Researcher: A lysine stands among the isoleucines on the target's exposed strands, a charge in an otherwise greasy patch. The target is TsaB from Candidatus Levybacteria, a subunit of the tRNA threonylcarbamoyltransferase complex, and the binder is a nanobody, numbered sequentially along its chain.

Target: MRNLLIIDTSDNKTIKIALEIDGRKEIVISDSKKLKSQTCLITIKQILEKKNLKPEDLSEIKVNKGPGSFTGLRVGISIANTFSHFLKIPVNGRKIGEIEEPVYN

Starting nanobody: QVQLVESGGGLVQPGGSLRLSCAASGSFSGINIMGWYRQAPGEQRESVASMNRGGFTYYADSVKGRFTISRDNAKNTVALQMNSLKPEDTAVYYCHAWVLASGYAYDYWGQGTQVTVSS

Backbone model:
Amino acid sequence: MRNLLIIDTSDNKTIKIALEIDGRKEIVISDSKKLKSQTCLITIKQILEKKNLKPEDLSEIKVNKGPGSFTGLRVGISIANTFSHFLKIPVNGRKIGEIEEPVYN
Amino acid sequence: QVQLVESGGGLVQPGGSLRLSCAASGSFSGINIMGWYRQAPGEQRESVASMNRGGFTYYADSVKGRFTISRDNAKNTVALQMNSLKPEDTAVYYCHAWVLASGYAYDYWGQGTQVTVSS
């Protein structure tokens, strides 16, 4: 079973999170005004809970690496790399242990 | 590849209304989020309103209660009804599409339409 988490924090004011379960997609947009990394984590938790999934059920992560907001990109990429490290799953198709880095404009 | 064409901008008086429209065309299996951003001179572009395919909406606080986003998934069109317009709504408005393909997210932008709210 393929459970894909997609993280897009490239915009400075919004967070887009998608969860794809065997091709079916759930997409949430959140306002990230004050606490972007906390909002991103809460949104990920909520979308997983809605589908009765735990983080351990994820098979891979995709994260938007840019171009985009400098601060926003670092939030999403840092979260994705942390999940990859603890869950032992790839980010953006990279080998486990390889970190993703942002592309600034 | 997605192409976006906006229409409906113009000059209105404070308190007036405008309706922006945007049509998507090109090669795609579906557009996951359609919406509107705006940029005033000397400011960063900001999200105004967005809608996913299931009808979930986002509105910036500054436009809640005044603007309404609507979407036709079959026609791949999005519209923004802008009521009770204020001078601070003056900006170039961009249609935006967010597309998931093969696990990647892609952003597509229209060329923008000017909205001016002035006496």
């Amino acid at each position: 079973m393929r459970n894909l988490l997609i993280i897009d924090t490239s915009d400075n004011k919004t967070i887009k999170i998608a969860l794809e379960i065997d091709g079916r997609k759930e997409i949430v947009i959140s306002d990230s005004k004050k606490l972007k990394s906390q909002t991103c984590l809460i949104t990920i938790k909520q979308i997983l809970e809605k589908k009765n999934l735990k983080p351990e059920d994820l098979s891979e992560i995709k994260v938007n690496k840019g171009p985009g907001s400098f601060t926003g990109l670092r939030v999403g990429i840092s979260i994705a790399n942390t999940f990859s490290h603890f869950l032992k799953i790839p980010v953006n198709g990279r080998k486990i242990g390889e970190i993703e880095e942002p592309v600034y404009n | 590849q997605v192409q976006l064409v906006e229409s409906g901008g113009g000059l209105v008086q404070p308190g007036g209304s405008l309706r922006l429209s945007c049509a998507a065309s090109g090669s795609f299996s579906g557009i996951n989020i359609m919406g509107w951003y705006r940029q005033a001179p000397g400011e960063q572009r900001e999200s105004v309103a967005s809608m996913n395919r299931g009808g979930f909406t986002y509105y910036a606080d500054s436009v809640k209660g005044r603007f309404t986003i609507s979407r036709d998934n079959a026609k791949n069109t999005v519209a923004l009804q802008m009521n009770s317009l204020k001078p601070e709504d003056t900006a170039v408005y961009y249609c935006h599409a967010w597309v998931l393909a093969s696990g990647y997210a892609y952003d597509y932008w229209g060329q923008g339409t000017q909205v001016t709210v002035s006496s």

Modeller: That lysine is target K16. The binder's I33 and W98 lie against it and neighbouring I27, while Y37 hydrogen-bonds to it. All structures and outcomes here are computed, and none has been measured. The template is always the best design so far.

Researcher: Predicted gain, loss or no change from N52->L/L100->R?

Modeller: A large loss. In the template, N52 in CDR2 hydrogen-bonds to the backbone of target I27, and L100 in CDR3 rests on target I6, K25 and I27. The new design has no reliable pose. Leucine's side chain cannot make that bond, and arginine brings positive charge toward K25, so either could be responsible.

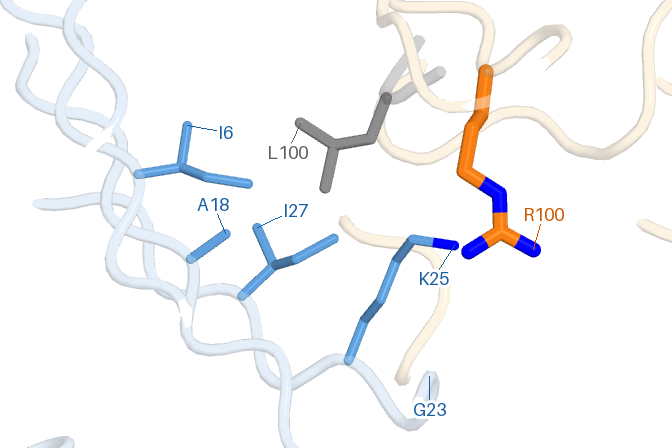
L100->R overlaid on the template's pose near target I6, K25 and I27, with the old side chain gray, the new one orange and target residues blue. Throughout, dashed lines are the polar contacts of just the one model drawn; only those that persist from model to model count as bonds in the text.

Researcher: Tell me what Y104->F/A105->K does to predicted affinity.

Modeller: It lowers it. In CDR3, Y104 leans on target K62 and A105 grazes target D8. The resulting pose is uncertain. A lysine might suit D8, but it could also crowd the loop or repel K62, and the lost hydroxyl may matter too.

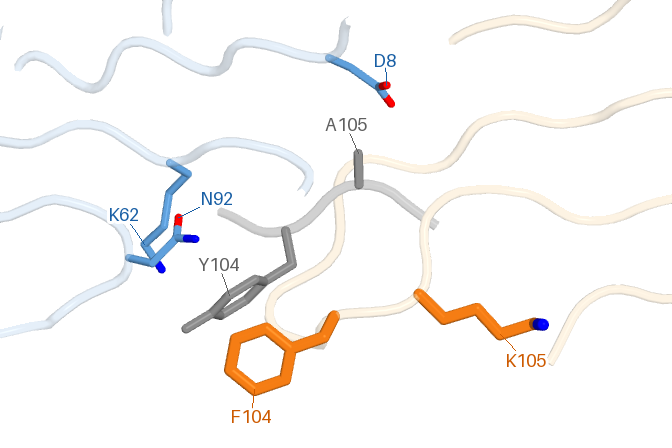
Y104->F/A105->K overlaid on the template's pose near target D8 and K62.

Researcher: Would S50->V/G103->Q be expected to raise or lower binding?

Modeller: Lower it sharply, most likely. S50 in CDR2 only brushes target I29, as G103 in CDR3 does target L4, I6 and K62. With no dependable pose, these light contacts explain little, though the loop may need glycine's flexibility.

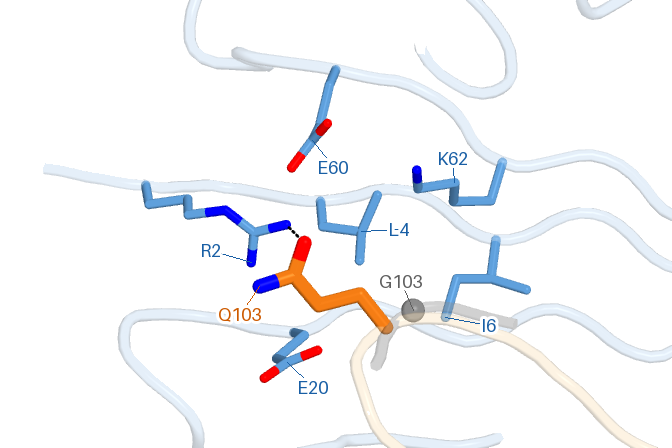
G103->Q with target L4, I6 and K62.

Researcher: Does F56->Y/L100->D weaken the modelled interaction?

Modeller: Yes, greatly. F56 in CDR2 sits on target I29, and L100 covers target I6 and I27. The design has no settled placement. Both mutations add polarity over hydrophobic surface, and the aspartate would plausibly be costly to bury, even with target K25 nearby.

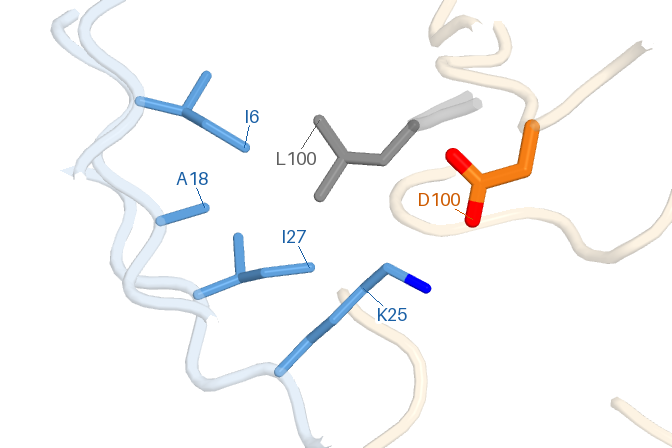
L100->D overlaid on the template's pose near target I6, K25 and I27.

Researcher: Is Y58->D/G103->D a predicted gain or loss?

Modeller: A heavy loss. Y58 in CDR2 spreads across target T14, I29 and D31. Aspartate would remove that ring and set one acid beside another, while the second mutation again takes away the loop's glycine. This is inference, since no trustworthy pose emerges.

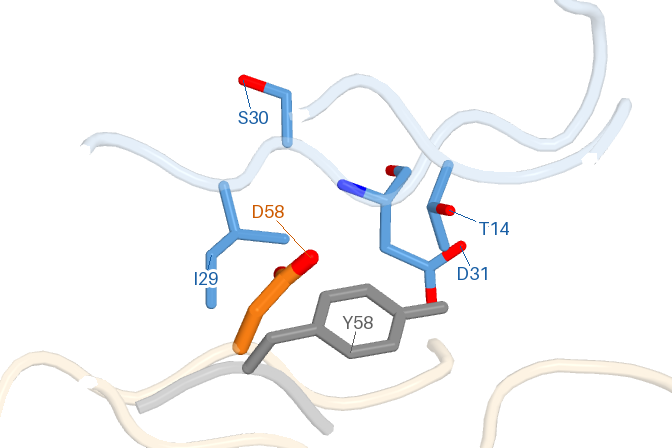
Y58->D with target T14, I29 and D31.

Researcher: What does H96->Y/L100->F do to computed affinity?

Modeller: It lowers it a great deal. H96, at the base of CDR3, just reaches target K16, and L100 fits against target I6, K25 and I27. The new arrangement is unresolved. Both replacements are bulkier, so crowding is possible despite phenylalanine's hydrophobicity.

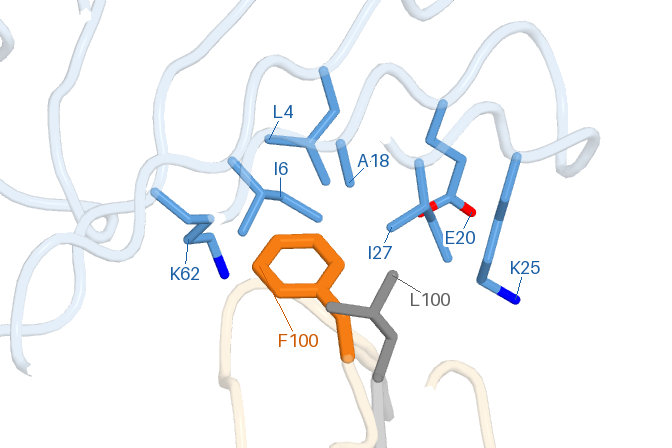
L100->F overlaid on the template's pose near target I6, K25 and I27.

Researcher: Relative to the template, should S50->I/L100->V raise or lower binding?

Modeller: Raise it substantially, most likely, and this becomes the template. I50 settles against target T14, where serine only skimmed I29. V100 gives up close contact with target I6, keeps K25 and I27, and adds a backbone hydrogen bond to K25. G103 gains one to target K62.

Elsewhere, E46 loses its salt bridge to target K13, Y58 leaves target I29, and N52 trades its bond to target I27 for contact with I29. The smaller valine may let CDR3 sit closer while isoleucine fills a gap, but their shares cannot be separated.

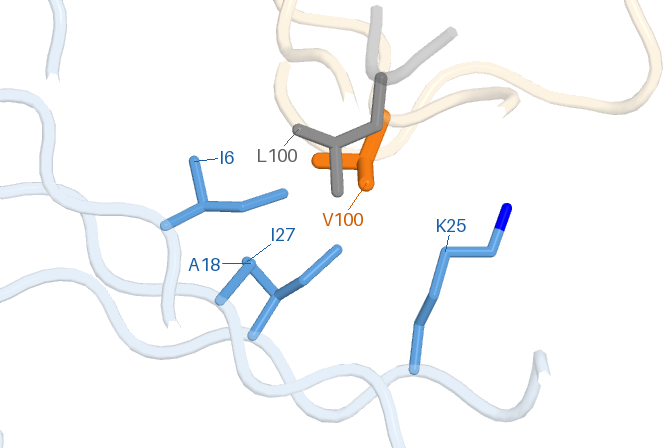
L100->V with target I6, K25 and I27.

Researcher: Does I33->Y/Y58->R weaken predicted binding?

Modeller: Yes, severely. I33 in CDR1 nestles against target K16 and I29, and Y58 now lies on target K13, T14 and D31. The design cannot be placed with confidence. Tyrosine may be too large at 33, and arginine, though complementary to D31, would also approach K13.

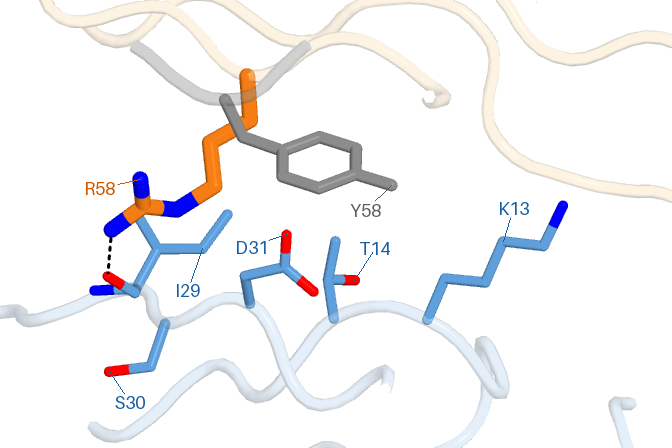
Y58->R with target K13, T14 and D31.

Researcher: Gain, loss or no change in the prediction for Y58->S/Y104->F?

Modeller: A large loss. S58 hydrogen-bonds to target D31 but no longer covers K13 and T14. F104 touches target I6 and K62 as lightly as the tyrosine does. W98 picks up target I27, while Y37 loses its packing against target D11. One new bond may be poor payment for a whole ring.

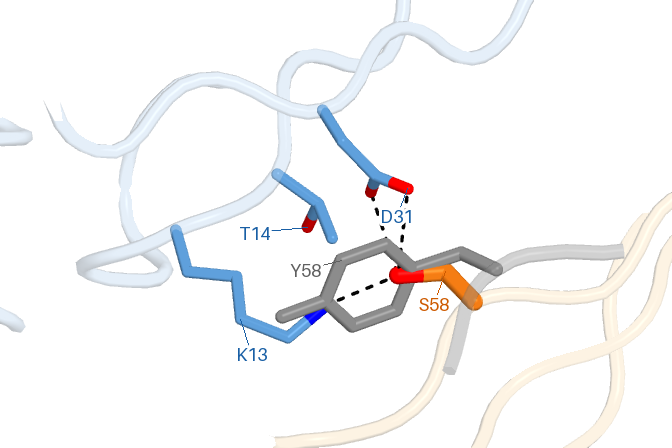
Y58->S with target K13, T14 and D31.

Researcher: Tell me the expected effect of Y104->S/D107->N on affinity.

Modeller: It rises, and both mutations join the template. S104 hydrogen-bonds to target K62, which the tyrosine hardly reaches. In CDR3, D107 sits close to target D8, acid against acid, whereas N107 hydrogen-bonds to it. Swapping repulsion for a bond probably helps, though neither mutation appears alone. N52 loses contact with target I29.

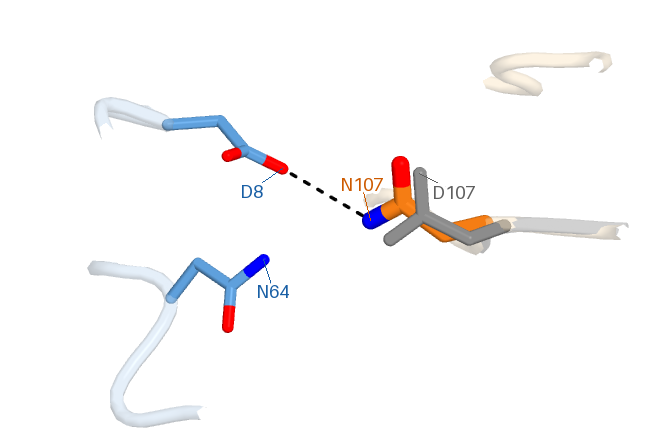
D107->N with target D8 and N64.

Researcher: Would F28->I/F56->L be expected to raise or lower binding?

Modeller: Raise it, most likely, so both are kept. Position 28 in CDR1 has no lasting target contact with either residue. L56 rests on target V28 and I29, where phenylalanine reaches only I29. I50 also gains I29, and N52 regains its bond to the backbone of target I27, although V100 loses contact with target A18. Leucine may fit this strand better, but an indirect effect from I28 remains possible.

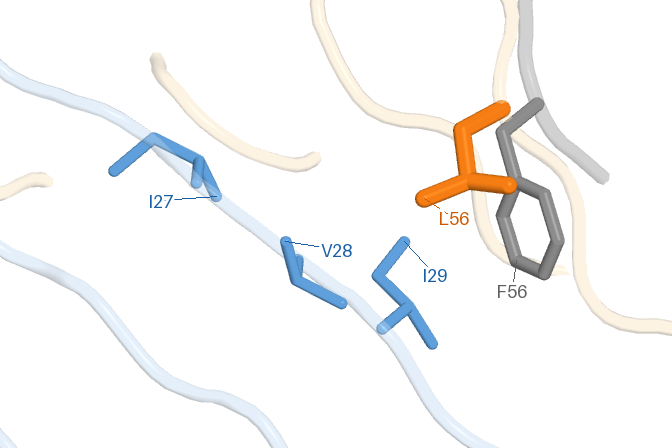
F56->L with target I27, V28 and I29.

Researcher: Does Y58->F/W98->G weaken the computed interaction?

Modeller: Yes, drastically. W98 in CDR3 spans target I6, D8, K16, A18 and I27 and hydrogen-bonds to D8. Glycine could replace none of that, and no convincing pose remains. Y58, on target T14 and D31, loses only a hydroxyl, so the tryptophan is the likelier cause.

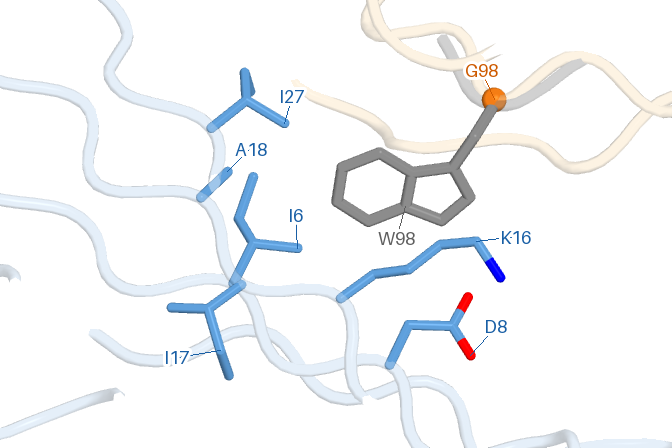
W98->G overlaid on the template's pose near target D8, K16 and I27.

Researcher: Predicted gain or loss from I33->S/S102->R?

Modeller: A steep loss. I33 lies among target K16, I27 and I29, while S102 in CDR3 makes no consistent contact. The new pose is doubtful, but a small polar serine would presumably leave that hydrophobic patch uncovered. The arginine's part is unclear.

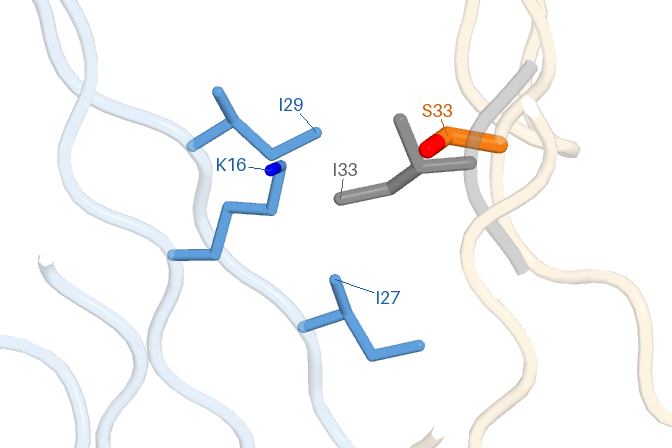
I33->S with target K16, I27 and I29.

Researcher: What does Y58->M/S104->D do to modelled affinity?

Modeller: It lowers it considerably. M58 keeps target T14 and D31 and adds I29 and S30, and D104 turns the hydrogen bond with target K62 into a salt bridge. Yet L56 comes off target V28 and I29, and N52 loses its bond to target I27. The local gains seem to come at the price of unseating CDR2.

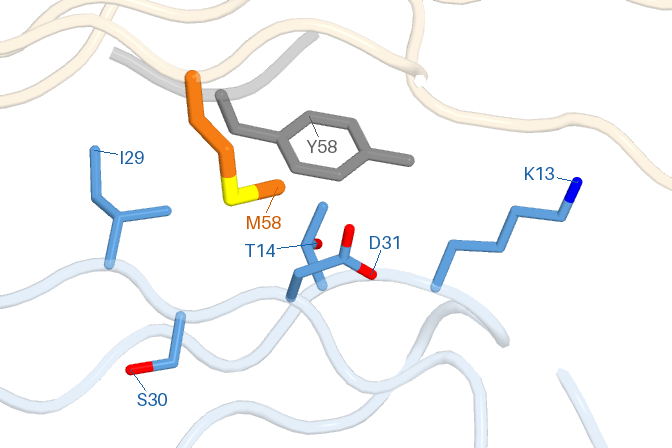
Y58->M with target T14, I29, S30 and D31.

Researcher: Is I50->S/W98->R likely to raise or lower binding?

Modeller: Lower it by a wide margin, most likely. The mutations remove I50's cover of target T14 and I29 and W98's broad central contact, and the design finds no secure pose. Arginine could pair with target D8, but it would put charge beside K16 and over the isoleucines.

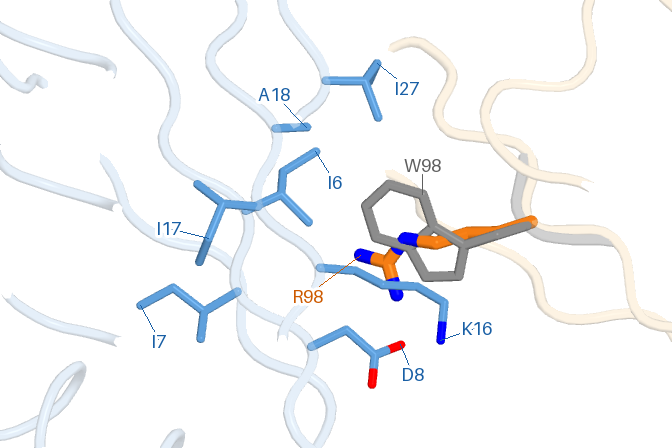
W98->R overlaid on the template's pose near target I6, D8, K16 and I27.

Researcher: Does M51->V/V100->D weaken the predicted interaction?

Modeller: Yes, markedly. M51 in CDR2 has only glancing contact with target I29, while V100 lies against target K25 and bonds to it through the backbone. No firm pose results. Both designs with aspartate at 100 fare badly, suggesting that the hydrophobic surroundings outweigh the nearby lysine, though valine at 51 could also disturb its loop.

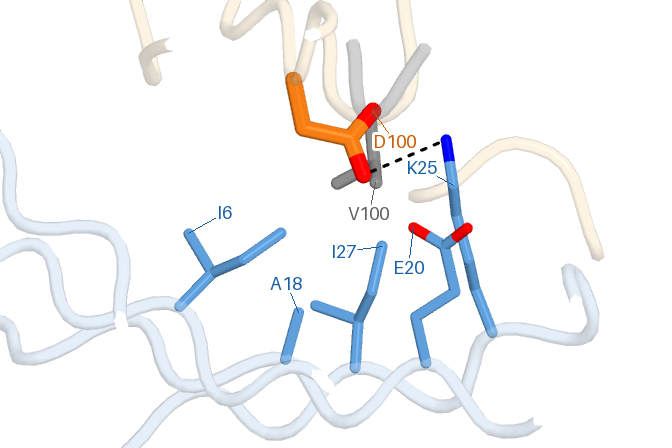
V100->D with target I6, K25 and I27.

Researcher: Which design comes out best overall?

Modeller: The one carrying F28->I/S50->I/F56->L/L100->V/Y104->S/D107->N. Its modelled interface is confident, and its predicted binding is far better than the starting design's.

Final nanobody: QVQLVESGGGLVQPGGSLRLSCAASGSISGINIMGWYRQAPGEQRESVAIMNRGGLTYYADSVKGRFTISRDNAKNTVALQMNSLKPEDTAVYYCHAWVVASGSAYNYWGQGTQVTVSS

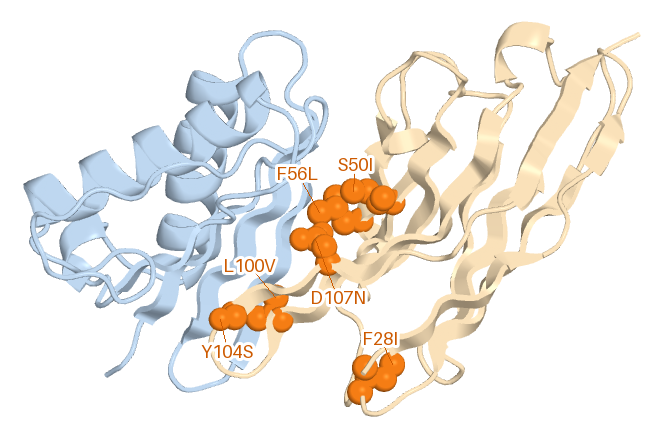
The whole final complex, with the target pale blue, the binder pale orange and side chains that differ from the start as orange spheres.

Researcher: What does this target want from a binder?

Modeller: The predictions favor hydrophobic cover along its strands, with the binder's W98 across target I6, K16, A18 and I27, and the aliphatic I33, I50 and L56 around target I29. They favor a compact valine at binder position 100, its backbone bonded to target K25, and tyrosine at 58 over target T14 and D31.

Around that core they favor neutral hydrogen-bonding partners: Y37 for target D11 and K16, N52 for the backbone of target I27, G103's backbone and S104 for target K62, and N107 for target D8.

Since the mutations come in pairs, single-position lessons are tentative. Still, the predictions argue against replacing the binder's W98, I33, Y58 or G103, putting charge or bulk at 100, or leaving an acid beside target D8. Even a new salt bridge is not favored when CDR2 loses its hold on the strand in the same design.